The site on this target, a GIY-YIG nuclease family protein from Clostridium, posed a problem of mixed chemistry: a binder had to cover aromatic and aliphatic side chains, mostly on helices, while accommodating the asparagines and glutamate among them. Every structure and binding effect described here was computed, not measured.

Target sequence: MNIKSYFFNVNTFTEKLIEENLSEFVEYSLEILPEFNGVYFIYKKDTEDLMFIGSTSGSGNLKNKLLESIMPEYVSETFKNKVMEDVFKTTSWVENEIGEENKNIEYIGKVIEYIKSNYKLKFLLLPNEVEENEVLLVEKACISLKKPIYNVP

Starting sequence of the 80-residue minibinder: EEEEEEEEEIEEEVKKGLKSLRAAVKIVKKNKEKYKDQLSIIVLIFLAKLKSLYETAKKNGIPVDEKEFKDIFKEIKDLL

This is the structural model for those sequences.
């Protein structure tokens, strides 16, 4: 058996196990977001394309991590930046250098409202006993198998 | 520091990782009732570790014992 056949079987089983343990779709909402560790999957609502995979562990939890992606004061968050580039076709340095502080805040607010309105989530919830390095390994496996559009270089 | 020393260290790390993973699988197998509500997640974590070790070996040109990896995969899968 060659190396390609071996990993096809492992990947197929692993991907099935990921799908079996994913939550149902959840809206971006402060009241619904979970407060425990895991891997989050971000989908476009209209196409259900898988756009981004991330994770949180330790003192952080999924609710706090996802709040970072929608809070105006967290402008450098990776997912939010990818949405700005993909949907808004914006080079952030131009708007940050030229615009007034109020215009920058209004623009970020528009990006955040777009995210809340056009994306939805699934979670792969991990027990609190799972170590941070193990959460990262699961995240890496998910990214490798699912190849989300924004995570691929 | 030389590439030979780095490769030897990585090979030892992979070997140690496989031994540790296999031991963890045996512990869970012996205690399945204790872990029954978390088995699918535990298996997923073990598969992620196995995948990481395989990729590390492949990336660094370390010879892979295909039978060993196949046996560990089966042991992990059999937890379910």
């Amino acid at each position: 058996m060659n190396i390609k056949s071996y990993f096809f079987n492992v990947n197929t089983f692993t991907e099935k196990l990921i799908e079996e343990n994913l939550s149902e779709f959840v809206e971006y909402s402060l009241e619904i977001l979970p407060e425990f560790n895991g891997v989050y999957f971000i989908y476009k609502k209209d196409t259900e394309d898988l756009m981004f995979i991330g994770s949180t562990s330790g003192s952080g939890n999924l609710k706090n991590k996802l709040l970072e992606s929608i809070m105006p004061e967290y402008v450098s968050e990776t997912f939010k930046n990818k949405v700005m580039e993909d949907v808004f076709k914006t080079t952030s340095w131009v708007e940050n250098e030229i615009g007034e502080e109020n215009k920058n805040i209004e623009y970020i607010g528009k990006v955040i409202e777009y995210i809340k309105s056009n994306y939805k989530l699934k979670f792969l919830l991990l027990p609190n006993e799972v170590e941070e390095n193990e959460v990262l390994l699961v995240e890496k496996a998910c990214i490798s198998l699912k190849k989300p559009i924004y995570n691929v270089p | 520091e030389e590439e030979e020393e780095e490769e030897e260290e990585i090979e030892e790390e992979v070997k140690k990782g496989l031994k540790s993973l296999r031991a963890a699988v045996k512990i869970v197998k012996k205690n399945k009732e204790k872990y029954k509500d978390q088995l699918s997640i535990i298996v997923l974590i073990f598969l992620a570790k196995l995948k990481s070790l395989y990729e590390t070996a492949k990336k660094n040109g370390i010879p892979v014992d295909e039978k060993e990896f196949k046996d560990i995969f089966k042991e992990i899968k059999d937890l379910l």

Each variant was built on the best design so far, the parent sequence, and compared with it. Mutations always refer to the binder.

The prediction for Leu44Tyr was that binding fell steeply. Leu44, in the binder's first helix, had nestled among target Leu17, Ile18, Leu124 and Val138. The variant gave no reliable complex, suggesting that this aliphatic pocket could not accept a larger ring with a polar hydroxyl.

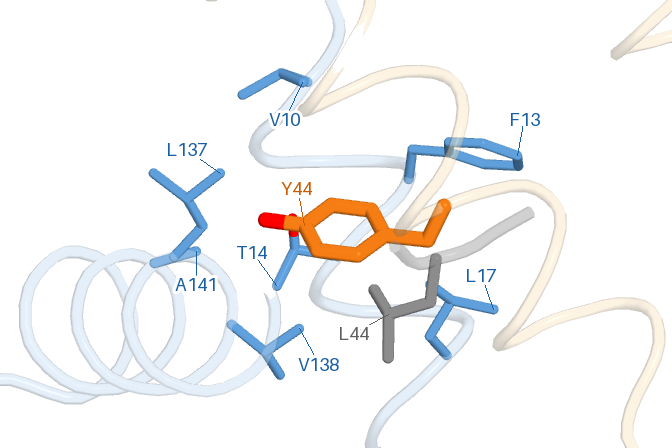
Leu44Tyr near target Phe13, Leu17 and Val138, with the old side chain gray, the new one orange and target residues blue. These views use one predicted model apiece and draw its polar contacts as dashes; some don't hold up in repeat predictions, and the text doesn't count them.

With Lys77Glu, the binder was predicted to hold the target about as tightly as the parent sequence. Either side chain, in the second helix, lay against target Phe13, and binder Leu80 gained contact with target Leu17. A positive charge seemed unnecessary here, and the parent was kept.

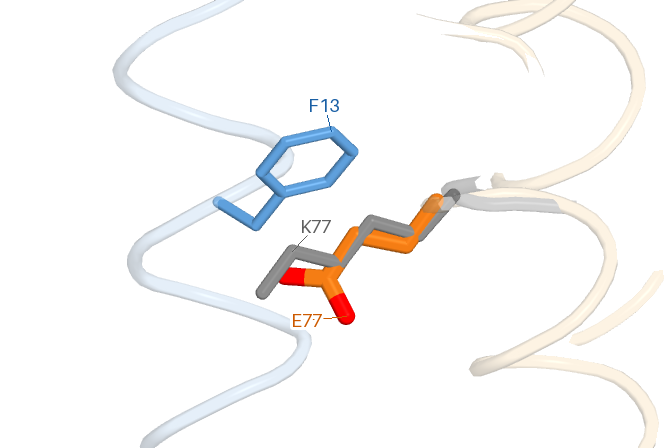
Lys77Glu beside target Phe13.

Against the parent sequence, Ser40Asn+Ile45His likely lost heavily on binding. In the first helix, Ser40 had hydrogen-bonded to target Asn21, and Ile45 had touched target Val130 and Glu134. No dependable binding mode emerged. A polar imidazole may have suited Val130 poorly, but neither mutation was tested alone.

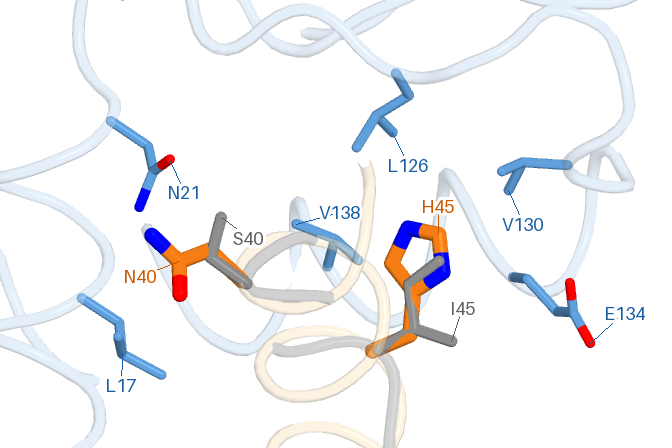
Ser40Asn+Ile45His with target Asn21, Val130 and Glu134.

The binder bearing Glu66Leu was modelled as sticking to the target better than the parent sequence. This second-helix position touched target Ile3 before and after, so the gain plausibly came from giving a hydrocarbon side chain a nonpolar partner instead of a carboxylate. Binder Leu80 also reached target Leu17, while Leu44 lost target Val138. The variant became the parent sequence.

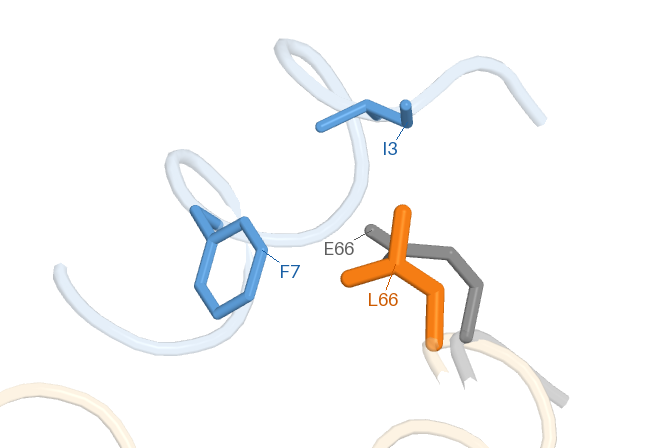
Glu66Leu near target Ile3 and Phe7.

When Ile41Met was made, predicted binding remained comparable. The flexible methionine kept this first-helix position against target Asn21 and Leu126 and extended to Leu124 and Pro127. However, binder Ser40 lost its hydrogen bond to target Asn21, perhaps offsetting the wider coverage. Isoleucine was retained.

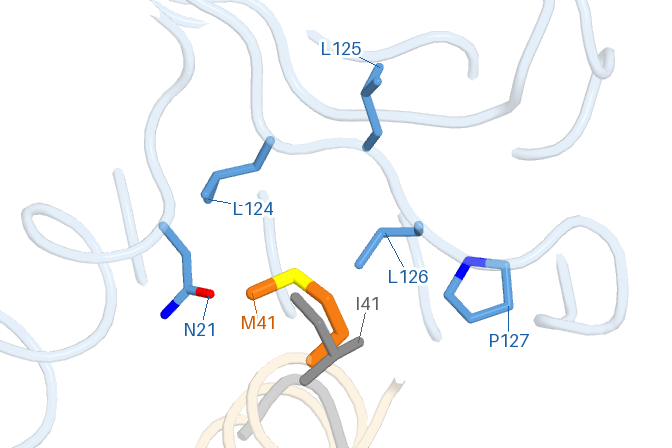
Ile41Met with target Asn21, Leu124, Leu126 and Pro127.

The binder with Lys49Arg was expected to bind about as avidly as the parent sequence. Arginine preserved the salt bridge from the first helix to target Glu134, although its nonpolar contact shifted from that residue to Leu137. Either cation apparently served, and lysine stayed.

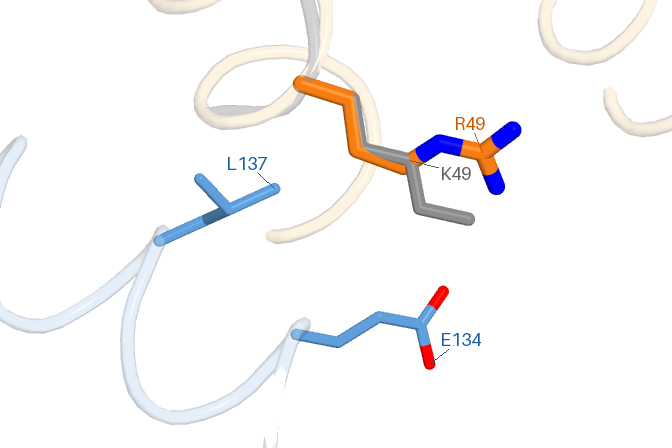
Lys49Arg beside target Glu134 and Leu137.

For Ser40Pro+Lys70Ala, computed binding went up. Proline gave up the hydrogen bond to target Asn21 and only grazed that residue and Leu17. In the second helix, Ala70 touched target Met1, whereas lysine had lain against Tyr6, and binder Phe69 lost its backbone hydrogen bond to that tyrosine. These contacts did not explain the gain, and neither mutation could be credited separately. Both were carried forward.

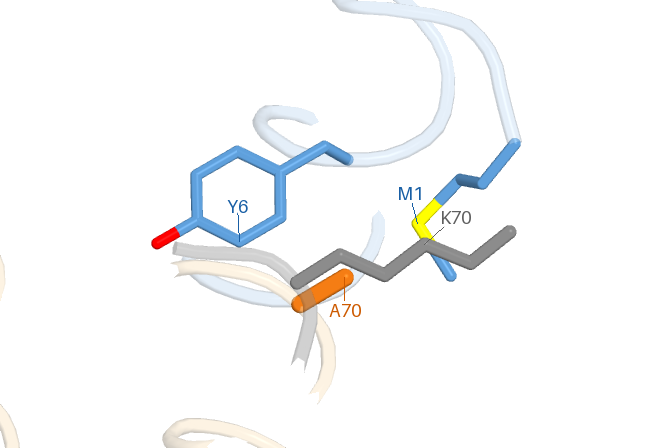
Lys70Ala near target Met1 and Tyr6.

With the reversion Leu66Glu, the modelled grip on the target loosened. In the current parent, Leu66 spanned target Asn2, Ile3 and Tyr6, whereas glutamate reached only Ile3. This supported the inference that the target's N-terminal patch preferred a hydrophobic partner.

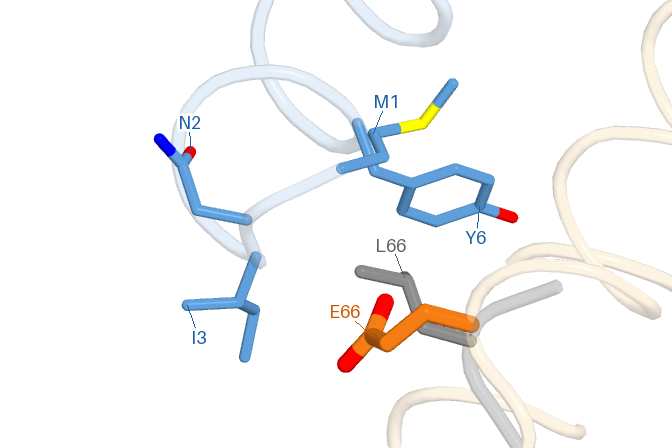
Leu66Glu with target Asn2, Ile3 and Tyr6.

Relative to the parent sequence, Lys49Glu likely lost by a wide margin. The salt bridge to target Glu134 disappeared, leaving contact with Leu137, and binder Leu66 slipped off target Asn2 and Tyr6. Since arginine had been tolerated, replacing attraction with repulsion between carboxylates was the probable cause.

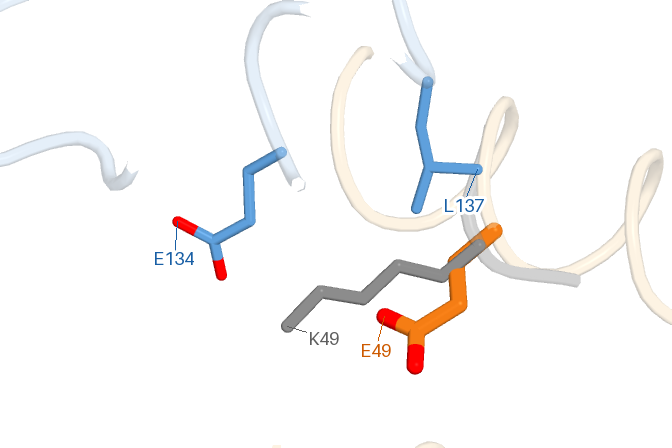
Lys49Glu beside target Glu134 and Leu137.

The binder bearing Pro40Trp+Lys49His was predicted to adhere less well than the parent sequence. Tryptophan reached target Asn21 and Leu124, but binder Leu44 lost target Ile18 and Leu124, as though displaced. Histidine, shorter than lysine and usually neutral, touched target Leu137 and formed no salt bridge with Glu134. Either change could have been responsible.

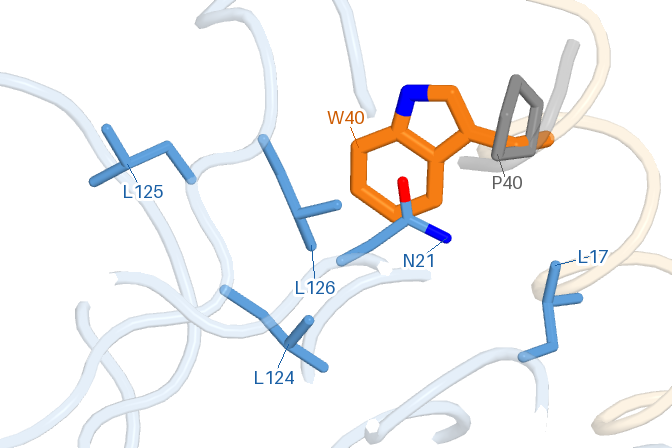
Pro40Trp near target Leu17, Asn21 and Leu124.

When Pro40Leu was introduced, binding was likely to be much poorer. Proline had only skimmed target Leu17 and Asn21, yet leucine yielded no credible complex. Size alone was an unconvincing explanation, because the tryptophan variant had still docked.

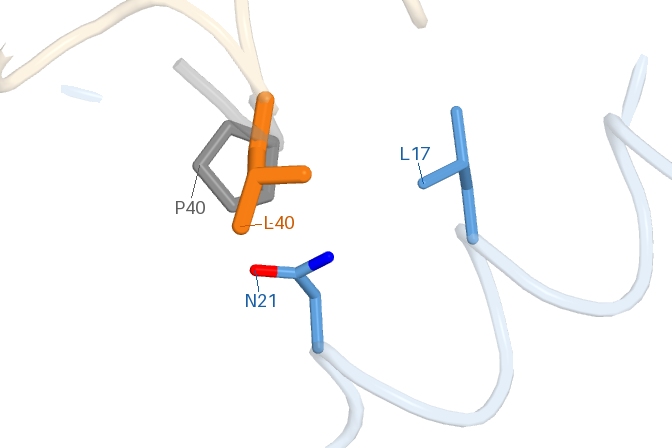
Pro40Leu near target Leu17 and Asn21.

The binder with Leu47Asp+Leu66Met was expected to bind far less avidly than the parent sequence, and could not be placed reliably on the target. Leu47, in the first helix, had covered target Phe13 and Thr14, and Leu66 had covered Asn2, Ile3 and Tyr6. Burying a carboxylate against Phe13 seemed the likelier problem, though the mutations were not separated.

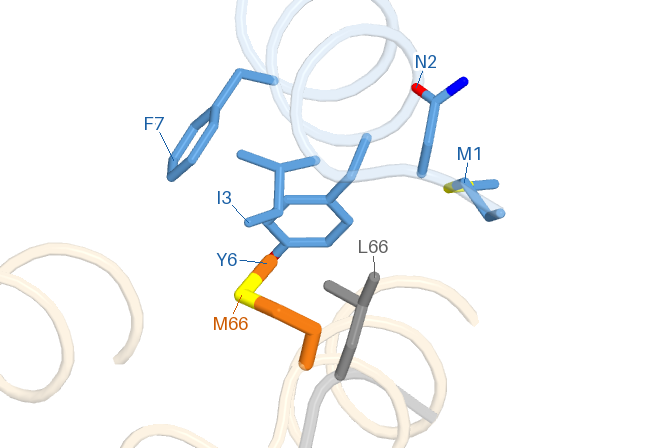
Leu66Met with target Asn2, Ile3 and Tyr6.

The call for Leu47Gly was a decline in predicted binding. Without a side chain, the position no longer engaged target Phe13 or Thr14. Binder Val43 picked up Phe13, but Leu44 lost target Ile18. Leucine probably supplied both nonpolar bulk and helical stability, neither of which glycine offers.

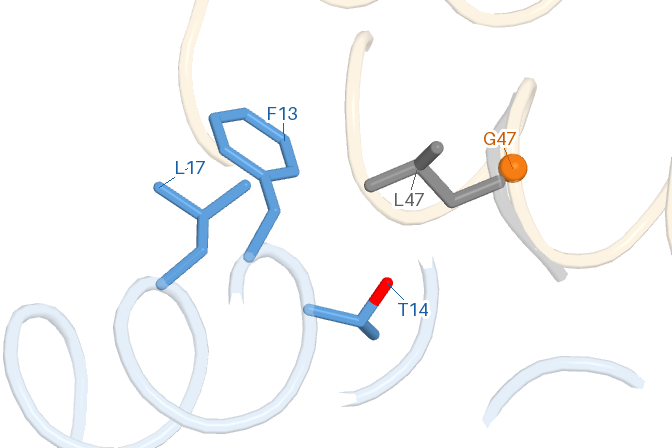
Leu47Gly with target Phe13, Thr14 and Leu17.

With Phe73Leu, the binder was computed to hold the target much more loosely. Phe73, in the second helix, had rested against target Asn9, Val10 and Phe13. Leucine kept Asn9 and Val10 and touched Tyr6 but missed Phe13, suggesting that contact between the two aromatic rings mattered.

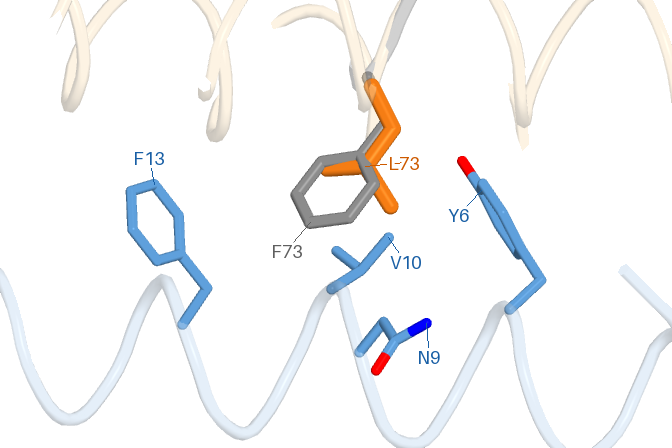
Phe73Leu among target Tyr6, Asn9, Val10 and Phe13.

Against the parent sequence, Leu66Ser+Phe69Tyr likely lost on binding. The small, polar serine kept target Ile3 but gave up Asn2 and Tyr6. Tyr69 stayed against target Tyr6, as phenylalanine had, and added a hydrogen bond involving the backbone. The loss resembled that with Glu66, but the tyrosine's own effect remained unknown.

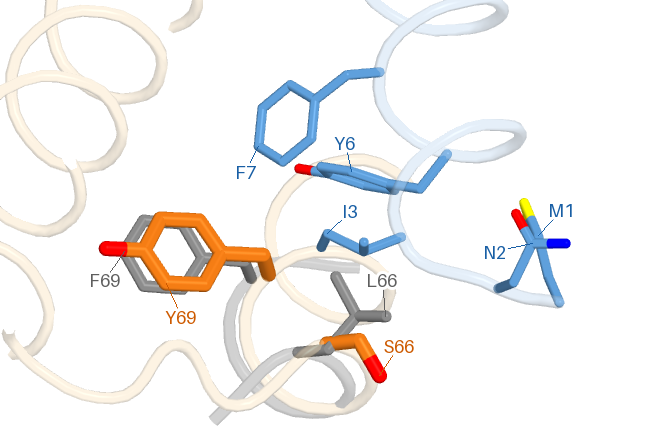
Leu66Ser+Phe69Tyr near target Asn2, Ile3 and Tyr6.

The binder bearing Phe69Val stuck less well than the parent sequence in the prediction. Valine touched target Phe7 instead of Tyr6, while binder Leu66 lost target Asn2 and Tyr6, and Ala70 lost target Met1. The phenyl ring may have helped seat this whole stretch of the second helix.

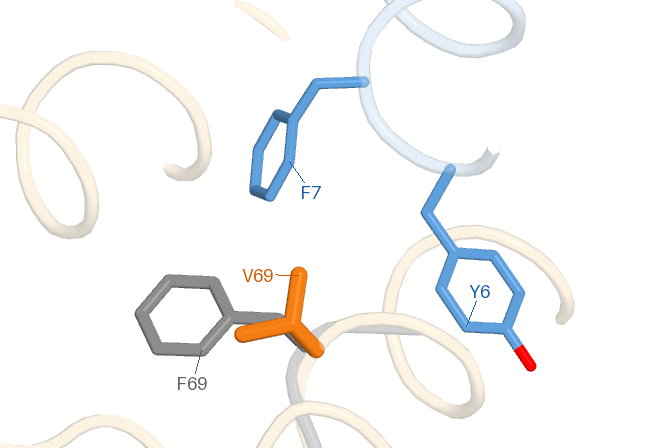
Phe69Val beside target Tyr6 and Phe7.

When Leu66Glu+Ala70Gln was made, expected binding was poorer. Glutamate again retained only target Ile3, and glutamine contacted target Tyr6 in place of Met1. Leu66Glu alone had already been unfavorable, so glutamine did not rescue it but could not itself be blamed.

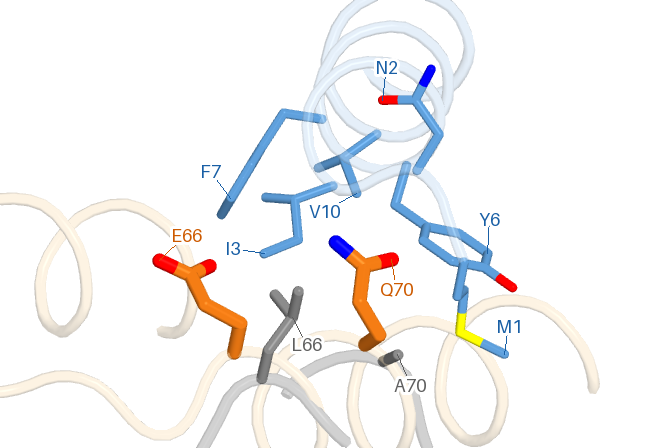
Leu66Glu+Ala70Gln with target Met1, Asn2, Ile3 and Tyr6.

The binder with Lys77Gln was predicted to bind more avidly than the parent sequence, and replaced it. Both residues lay against target Phe13, so the contacts offered no explanation. A neutral amide may have suited the aromatic surface better than either charge, consistent with the earlier tie between lysine and glutamate.

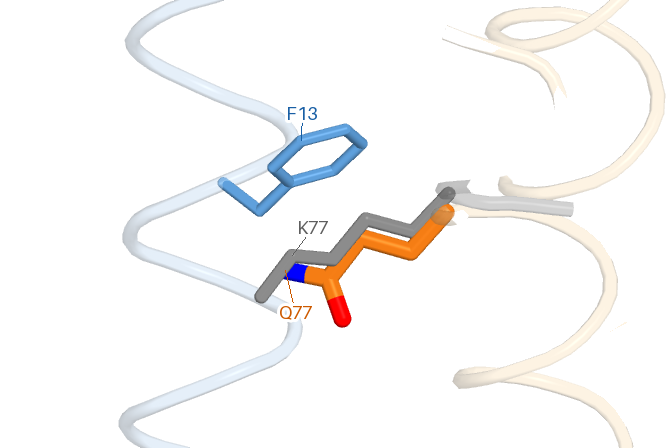
Lys77Gln beside target Phe13.

For Phe73Met, predicted binding dropped sharply. Methionine kept target Val10 but exchanged Asn9 and Phe13 for Tyr6 and Phe7, and binder Leu66 and Phe69 both lost target Tyr6. As with leucine, hydrophobicity apparently could not substitute for a ring that reached Phe13.

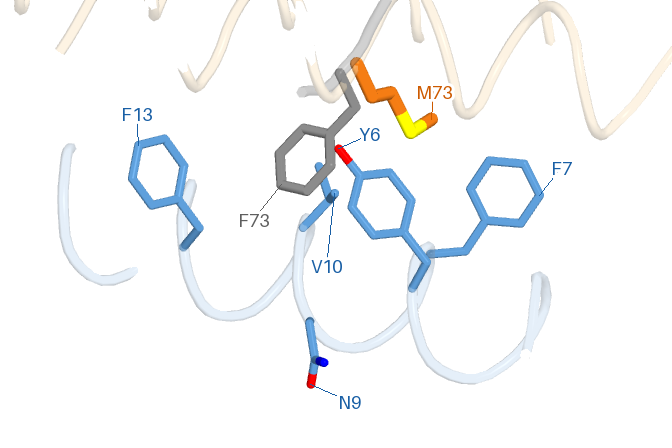
Phe73Met among target Tyr6, Phe7, Val10 and Phe13.

The best design overall carried Ser40Pro+Glu66Leu+Lys70Ala+Lys77Gln. It was predicted to bind far better than the starting sequence, through a confidently modelled interface.

Final sequence: EEEEEEEEEIEEEVKKGLKSLRAAVKIVKKNKEKYKDQLPIIVLIFLAKLKSLYETAKKNGIPVDLKEFADIFKEIQDLL

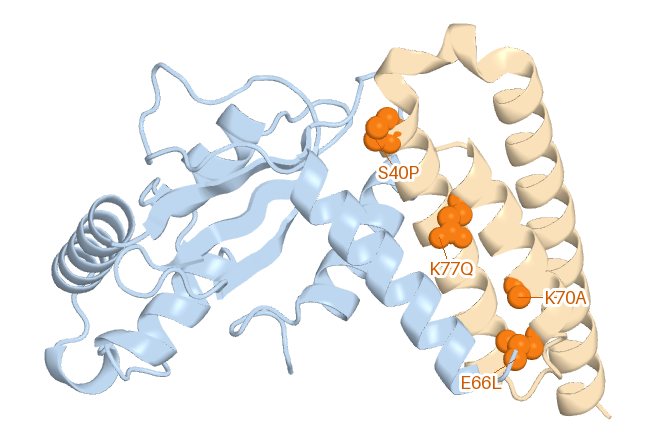
The final complex, with the target pale blue, the binder pale orange and side chains that differ from the start as orange spheres.

The predictions favored a largely nonpolar binding face with one well-placed positive charge. On the binder's first helix, they favored leucine at 44 for the pocket around target Leu17, Ile18, Leu124 and Val138, leucine at 47 over target Phe13 and Thr14, and lysine or arginine at 49 opposite target Glu134. Position 41 accepted isoleucine or methionine. On the second helix, they favored leucine at 66 against target Ile3, phenylalanine at 69 against target Tyr6, and phenylalanine at 73 and neutral glutamine at 77 against target Phe13. Pro40 and Ala70 were supported only as a pair.

The predictions argued against tyrosine at 44, leucine at 40, glycine at 47, glutamate at 49 or 66, and aliphatic replacements for the rings at 69 and 73. Wider contact or an extra hydrogen bond did not by itself signal better predicted binding.